# Editing a minibinder against a Cytophagales STAS/SEC14 domain-containing protein

The target is a STAS/SEC14 domain-containing protein from Cytophagales.

Target sequence: MIYNNYYKFSYKPEINRLYIAIKGFWRTKEDVSGYVEDLGKILLLTEKNFTLLTDLREMKTSPKEIEEIHLAAQKELLKFGLRQTAEVVESSLVQSQTHRYSKNSEMPLEQFDSIEKAEAFLDEIALNITVV

Starting binder sequence: SREERIAEAQRQLRELAEAVLNGEIDDEEAERVLKRLTAFLIENDALDDELIEAVSEAIIKLRREAQ

Co-folded model of the target and the binder:
């Protein structure tokens, strides 16, 4: 588990699932300068075809300059073999913002209004992976 | 000692990551060992930026070649 006032990373090895929670208002790149580095550390513990749950319920909308950080993170996730992302969002403004980020990176993503629905979706995706 | 185990884990991790990057090792056991050593070093706050970079490149290479 890696966390601070702006984000939290955790990983459940038994189901190969990465968890990211976005917190607070990301005002400048300096606020979150360690985000991609910390993601890189936890990615070392994943296996190929990991699933991702991103909890955006506490996320605020961000300035344009923050987009580069999200794109860099998405590229790293894809490099490590991300299979599928489920995002949990409550705000329509945040939903639109994160949807644009995911579309630009071609990240496989579905959005949900609860953690339970996101977990159930990812559980179903993970069952399809085990055929290999 | 704990310090000796940490130093040995760092050495083994560096050597294995380099072997993967050089194409000398490319099997599933290599990734399992990389992750086991990495987990140990993370628990002991002993994984530096140079090792992170090397291990990341090695893991990405292994996963790209595994189909």
């Amino acid at each position: 588990m890696i966390y601070n006032n702006y984000y939290k990373f955790s990983y459940k090895p038994e189901i190969n699932r990465l968890y990211i929670a976005i917190k607070g208002f990301w005002r400048t790149k300096e606020d979150v300068s360690g985000y991609v580095e910390d993601l890189g550390k936890i990615l070392l513990l994943t296996e190929k075809n990991f699933t991702l749950l991103t909890d955006l319920r506490e996320m605020k909308t961000s300035p344009k300059e923050i987009e580069e950080i999200h794109l860099a993170a998405q590229k790293e996730l894809l490099k490590f073999g991300l299979r599928q992302t489920a995002e949990v969002v409550e705000s329509s403004l945040v939903q639109s913002q994160t949807h644009r980020y995911s579309k630009n990176s071609e990240m496989p993503l579905e959005q949900f209004d609860s953690i339970e629905k996101a977990e159930a979706f990812l559980d179903e995706i993970a069952l399809n992976i085990t055929v290999v | 000692s704990r310090e000796e185990r940490i130093a040995e884990a760092q050495r083994q991790l560096r050597e294995l990551a380099e072997a993967v990057l050089n194409g000398e090792i490319d099997d599933e056991e290599a990734e399992r060992v990389l992750k086991r050593l990495t987990a140990f070093l993370i628990e002991n706050d002993a994984l530096d930026d140079e090792l992170i970079e090397a291990v990341s490149e090695a893991i990405i290479k292994l996963r790209r070649e595994a189909q």

All structures and binding outcomes here are computed predictions, with no experimental measurements behind them.

## Design 1: A39P and R63A

Relative to the starting binder, our first template, A39P with R63A weakens the predicted association. In the template, binder A39 grazes target L45. Binder R63 hydrogen-bonds to target T46 and the F80 backbone, and lies against target E47, K48 and F80.

The variant has no reliable modelled placement. Either edit could be responsible: alanine cannot replace arginine's side-chain bonds, and proline may distort binder helix 2.

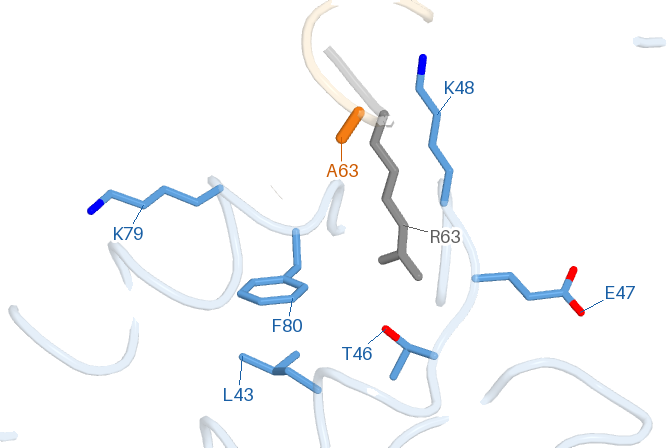
R63A overlaid on the template's pose, with the old side chain gray, the new one orange and target L43, T46, E47, K48, K79 and F80 blue. Dashes in these pictures mark polar contacts in a single prediction; the text counts only contacts that most of the models share.

## Design 2: I42Y and R63I

In silico, the affinity of the I42Y, R63I variant declines relative to the template. Binder I42 only brushes target K41 and L45, and no dependable pose shows where tyrosine would sit. Its ring may be too bulky, or isoleucine's inability to replace the hydrogen bonds of binder R63 may be decisive.

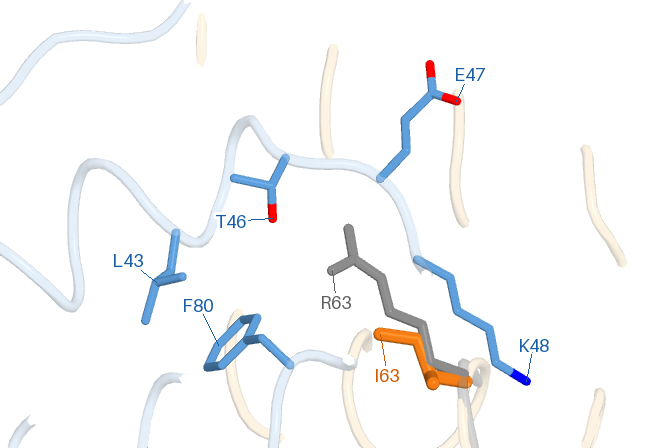
R63I overlaid on the template's pose, beside target T46, E47, K48 and F80.

## Design 3: I59L and R63Y

The I59L, R63Y variant is predicted to bind less tightly than the template. Binder I59 rests against target L44 and F80, but the variant's placement is uncertain. Leucine keeps the hydrophobic character with different branching, while tyrosine lacks arginine's charge and flexibility. Their effects cannot be separated.

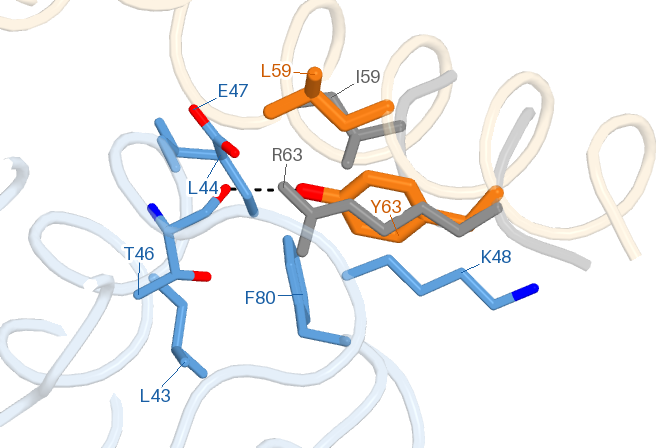
R63Y and I59L with target L44, T46, E47, K48 and F80.

## Design 4: L47Y and S56V

With L47Y and S56V, the binder is expected to hold the target less firmly. In the template, binder loop residue L47 skims target L44, and binder S56 sits against target F80. Both replacements add bulk, so crowding is plausible, although there is no trustworthy pose to confirm it.

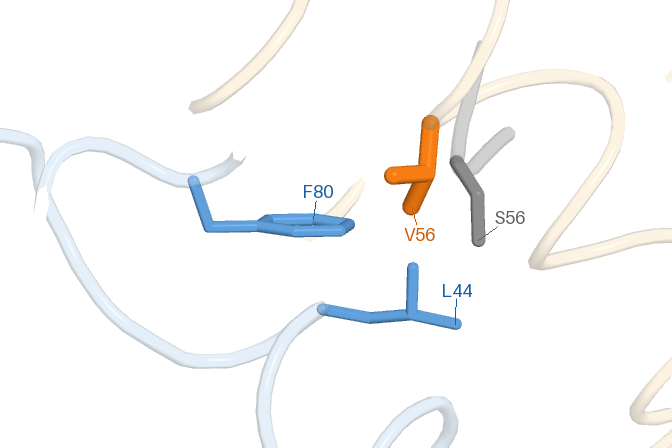
S56V overlaid on the template's pose, near target L44 and F80.

## Design 5: A30V

Set against the template, the A30V variant is indistinguishable in computed binding. Neither side chain at this position in binder helix 2 makes a lasting target contact, which probably explains the tolerance. The starting binder remains the template.

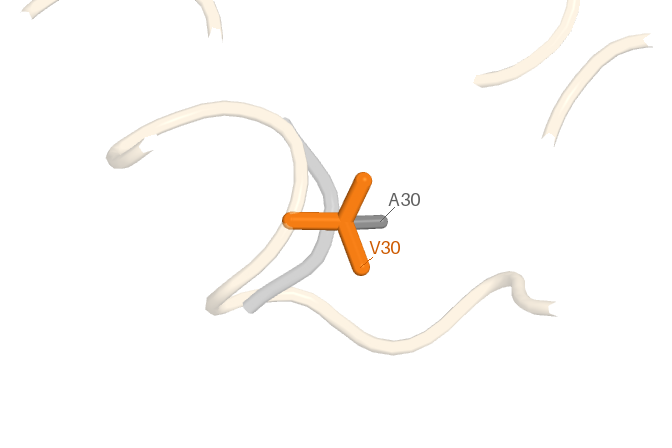
A30V, with no target residue near enough to draw.

## Design 6: D49S and V55A

Following D49S and V55A, the target is predicted to be bound better than by the template. Both edits lie in binder helix 3. D49 puts a negative charge near target E37, whereas neutral serine merely grazes it, probably relieving repulsion. Alanine at binder position 55 keeps valine's contact with target L44.

Binder I52, already against target K41, now also meets target E37 and G40, suggesting a closer fit. This comparison cannot divide the credit, and both edits enter the template.

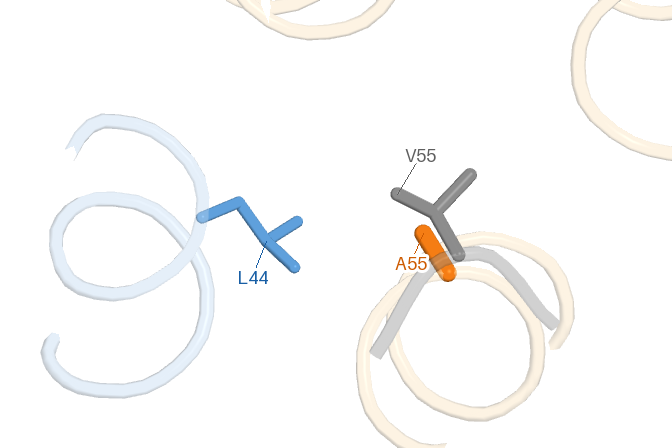
V55A beside target L44.

## Design 7: T38A

Relative to the new template, T38A greatly strengthens the predicted association. Both threonine and alanine at this site in binder helix 2 lie against target L44, so the contacts alone do not explain the gain. Removing a branched, hydroxyl-bearing side chain may let the hydrophobic leucine nestle closer. The template now carries T38A, D49S and V55A.

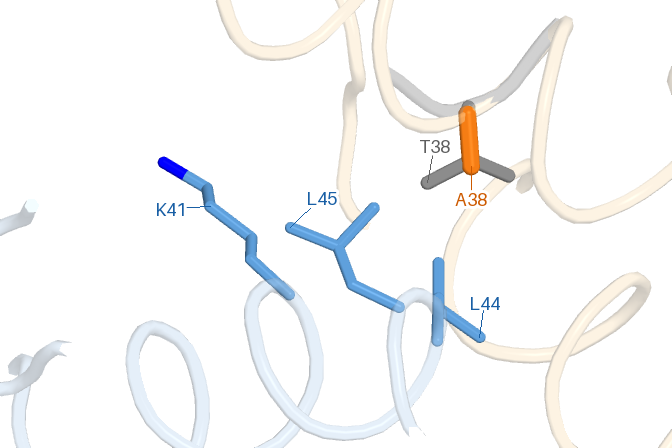
T38A with target K41, L44 and L45.

## Design 8: A30V and I42V

The computed affinity of the A30V, I42V variant is on par with the template's. Binder position 30 still has no steady partner. Binder I42 now rests on target K41 and L45, and the shorter valine retains only K41. Binder K35 also leaves target L45, suggesting that this packing is dispensable. Neither edit is kept.

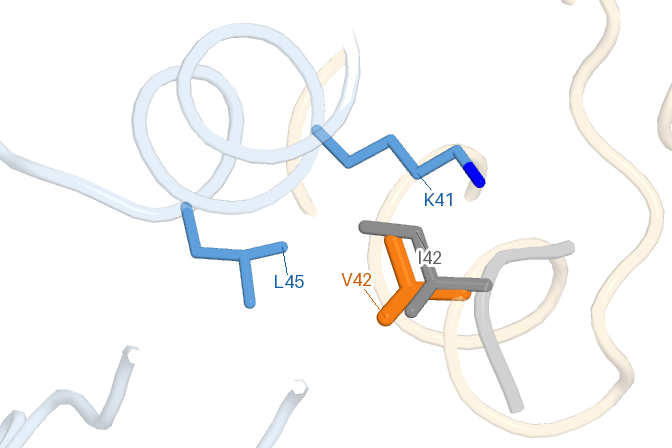
I42V beside target K41 and L45.

## Design 9: S56Q and R63V

The S56Q, R63V variant is predicted to bind far less tightly than the template. Binder Q56 keeps the contact with target F80, reaches target L44 and hydrogen-bonds to the target G40 backbone. Binder V63, however, only brushes target K48, giving up arginine's bonds to target T46 and F80. Binder I52 also loses target G40.

Losing arginine plausibly outweighs the new contacts, although glutamine may carry its own cost.

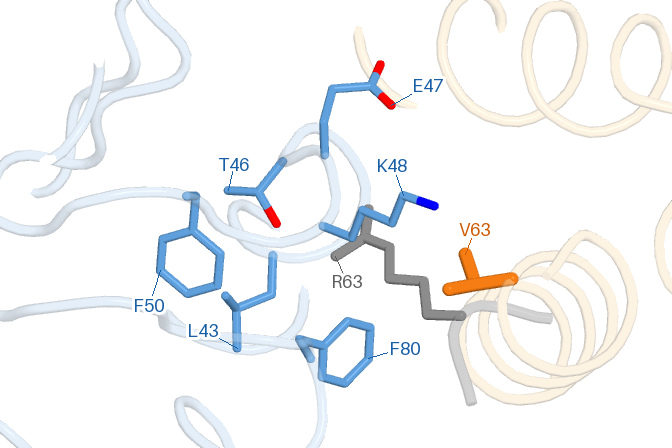
R63V with target T46, E47, K48 and F80.

## Design 10: I52N

With I52N, the modelled binder holds the target about as firmly as the template does. Asparagine trades isoleucine's packing against target E37, G40 and K41 for a hydrogen bond to the E37 backbone. Binder K35 likewise swaps target L45 for a bond to the target T46 backbone. The exchanges appear to balance, and the template keeps I52.

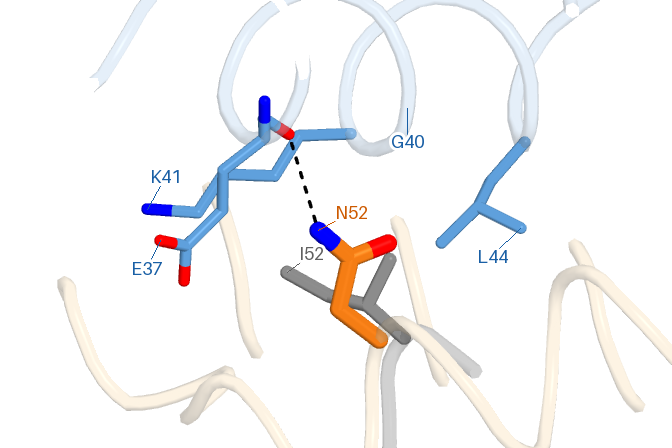
I52N with target E37, G40, K41 and L44.

## Design 11: K35R and I52N

Compared with the template, the K35R, I52N variant shows much the same predicted binding. Arginine at binder position 35 preserves lysine's contact with target L45 and its salt bridge to target E47, so either positive side chain seems acceptable. Binder N52 again bonds to the target E37 backbone, this time also touching target K41. The template is unchanged.

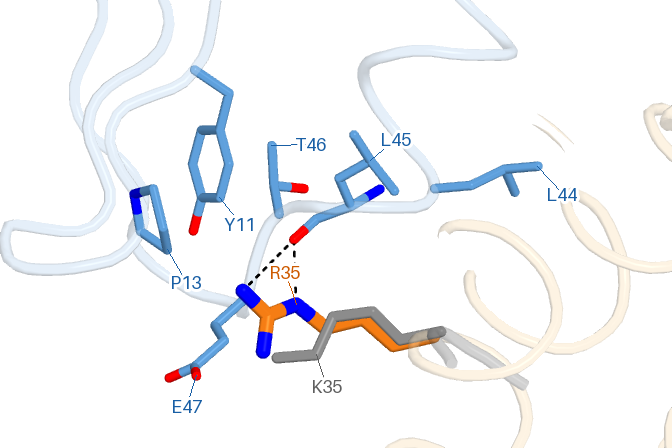
K35R with target L44, L45, T46 and E47.

## Design 12: K35E and Q67N

Following K35E and Q67N, the target is expected to be bound far worse than by the template. No convincing pose emerges. In the template, binder K35 pairs with target E47, while the binder's terminal Q67 hardly reaches target K48. Turning that attraction into repulsion is the likelier cause, though neither edit is tested alone.

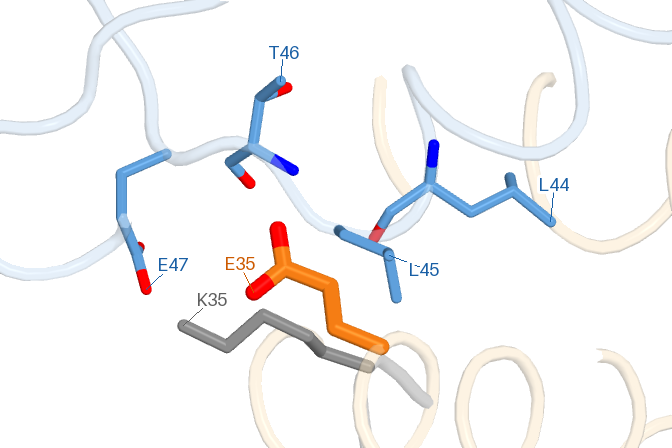
K35E overlaid on the template's pose, near target L44, L45, T46 and E47.

## Design 13: I42V

Relative to the template, I42V leaves the predicted association essentially unaltered. Isoleucine's packing against target K41 and L45 fades to glancing contact, and binder K35 loses target L45. As in design 8, these contacts seem to contribute little. The template retains I42.

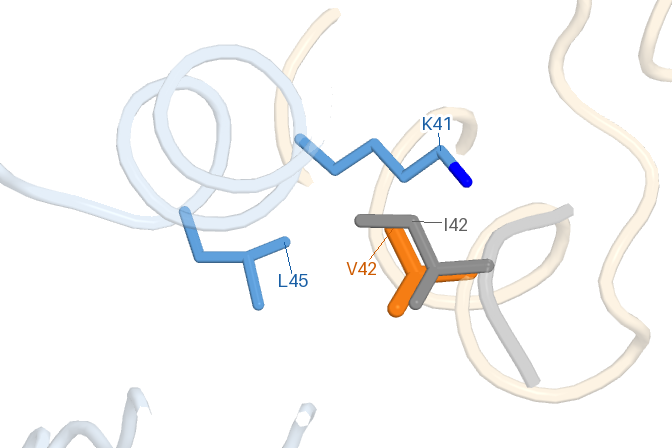
I42V with target K41 and L45.

## Design 14: E31M

In silico, the E31M variant's affinity falls below the template's. Binder E31 sits near the like-charged target E47, so removing its charge might seem helpful. Yet methionine finds no steady partner. Binder R63 also stops packing against target F80, and binder K35 trades target L45 for the T46 backbone. The shift at R63 may matter, but the contacts offer no clear explanation.

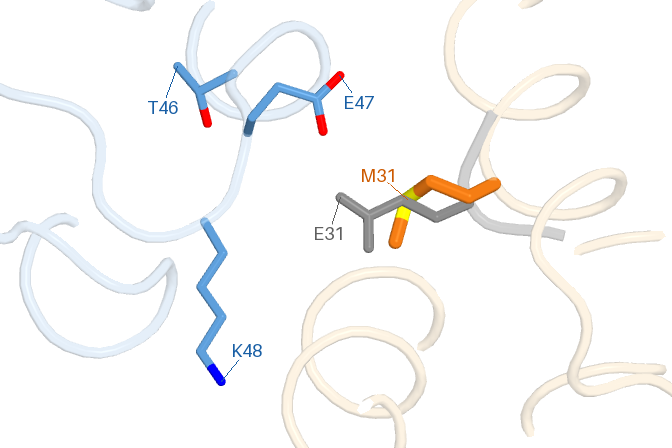
E31M with target T46, E47 and K48.

## Design 15: R63E

The R63E variant is predicted to bind less tightly than the template. Glutamate only grazes target T46 and K48, and arginine's hydrogen bonds disappear. Binder I59 also loses target F80, and a new contact between binder I42 and target I2 does not make up the difference. This single edit suggests that the site prefers a long hydrogen-bond donor, consistent with the other replacements of R63.

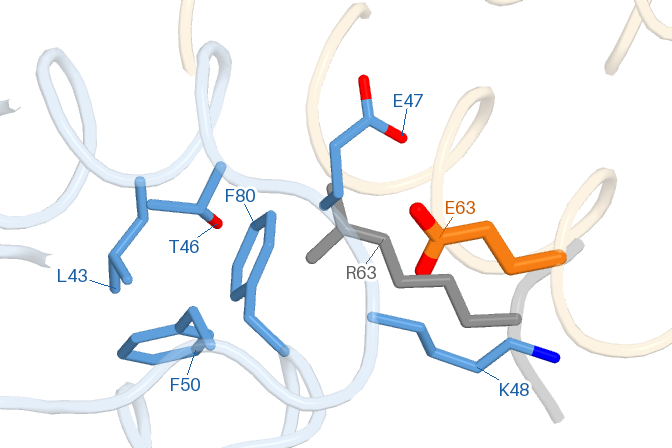
R63E with target T46, E47, K48 and F80.

## Design 16: A30V and A54V

With A30V and A54V, the binder is expected to hold the target about as firmly as before. Neither position engages the target steadily with either side chain. Binder E31 no longer lies near target E47, with no evident benefit. Neither edit is carried forward.

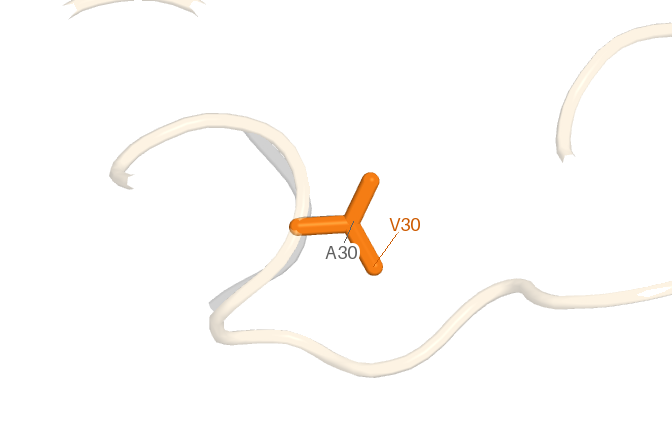
A30V, with no target residue within drawing range.

## Design 17: A55V

Set against the template, the A55V variant is far inferior in computed binding. Both side chains touch target L44, so the difference probably lies in fit, with valine's extra methyl groups holding the surfaces apart. This reversal supports a role for V55A in design 6, while the contribution of D49S remains unresolved.

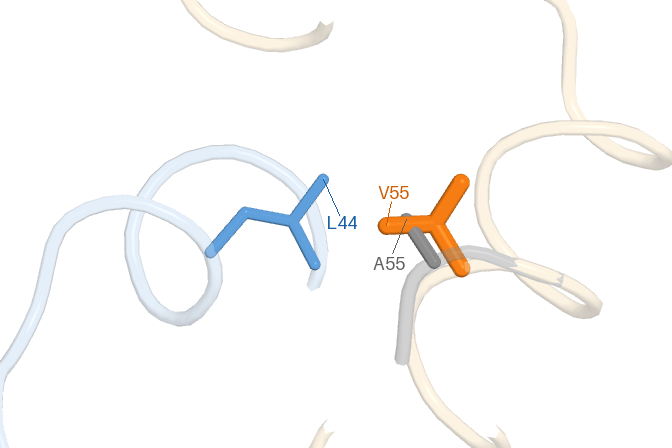
A55V beside target L44.

## The resulting binder

The best overall is design 7, carrying T38A, D49S and V55A. Its interface is modelled with confidence, and its predicted binding is far better than the starting binder's.

Final sequence: SREERIAEAQRQLRELAEAVLNGEIDDEEAERVLKRLAAFLIENDALDSELIEAASEAIIKLRREAQ

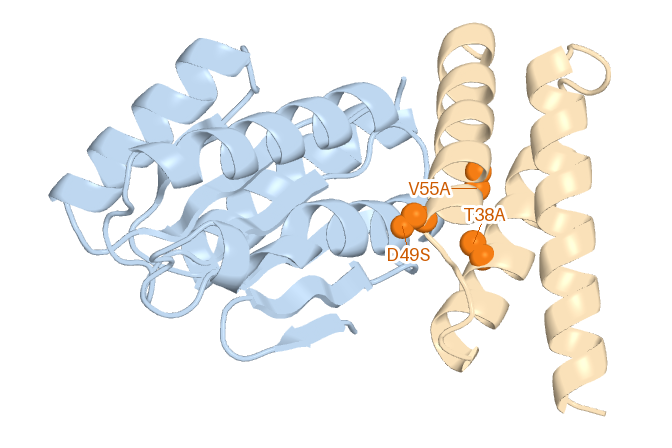
The final complex, with the target pale blue, the binder pale orange and the side chains changed by T38A, D49S and V55A as orange spheres.

## What the target wants

The predictions favor small side chains facing target L44: alanine does far better than threonine at binder position 38 or valine at 55. The best design also retains hydrophobic I59 and I60 and small S56 against target F80, although none is tested alone.

Positive side chains appear to anchor the binder to the target loop from T46 to K48. The models prefer arginine at binder position 63, bonding to target T46 and F80, and lysine or arginine at 35, pairing with target E47. Neutral serine at binder position 49 may help near target E37. The binder tolerates valine at 30, 42 and 54, and asparagine at 52.

The predictions argue against replacing binder R63, putting branched side chains at 38 or 55 and, probably, placing a negative charge at 35. They also disfavor E31M, a reminder that removing an apparent charge clash does not always help.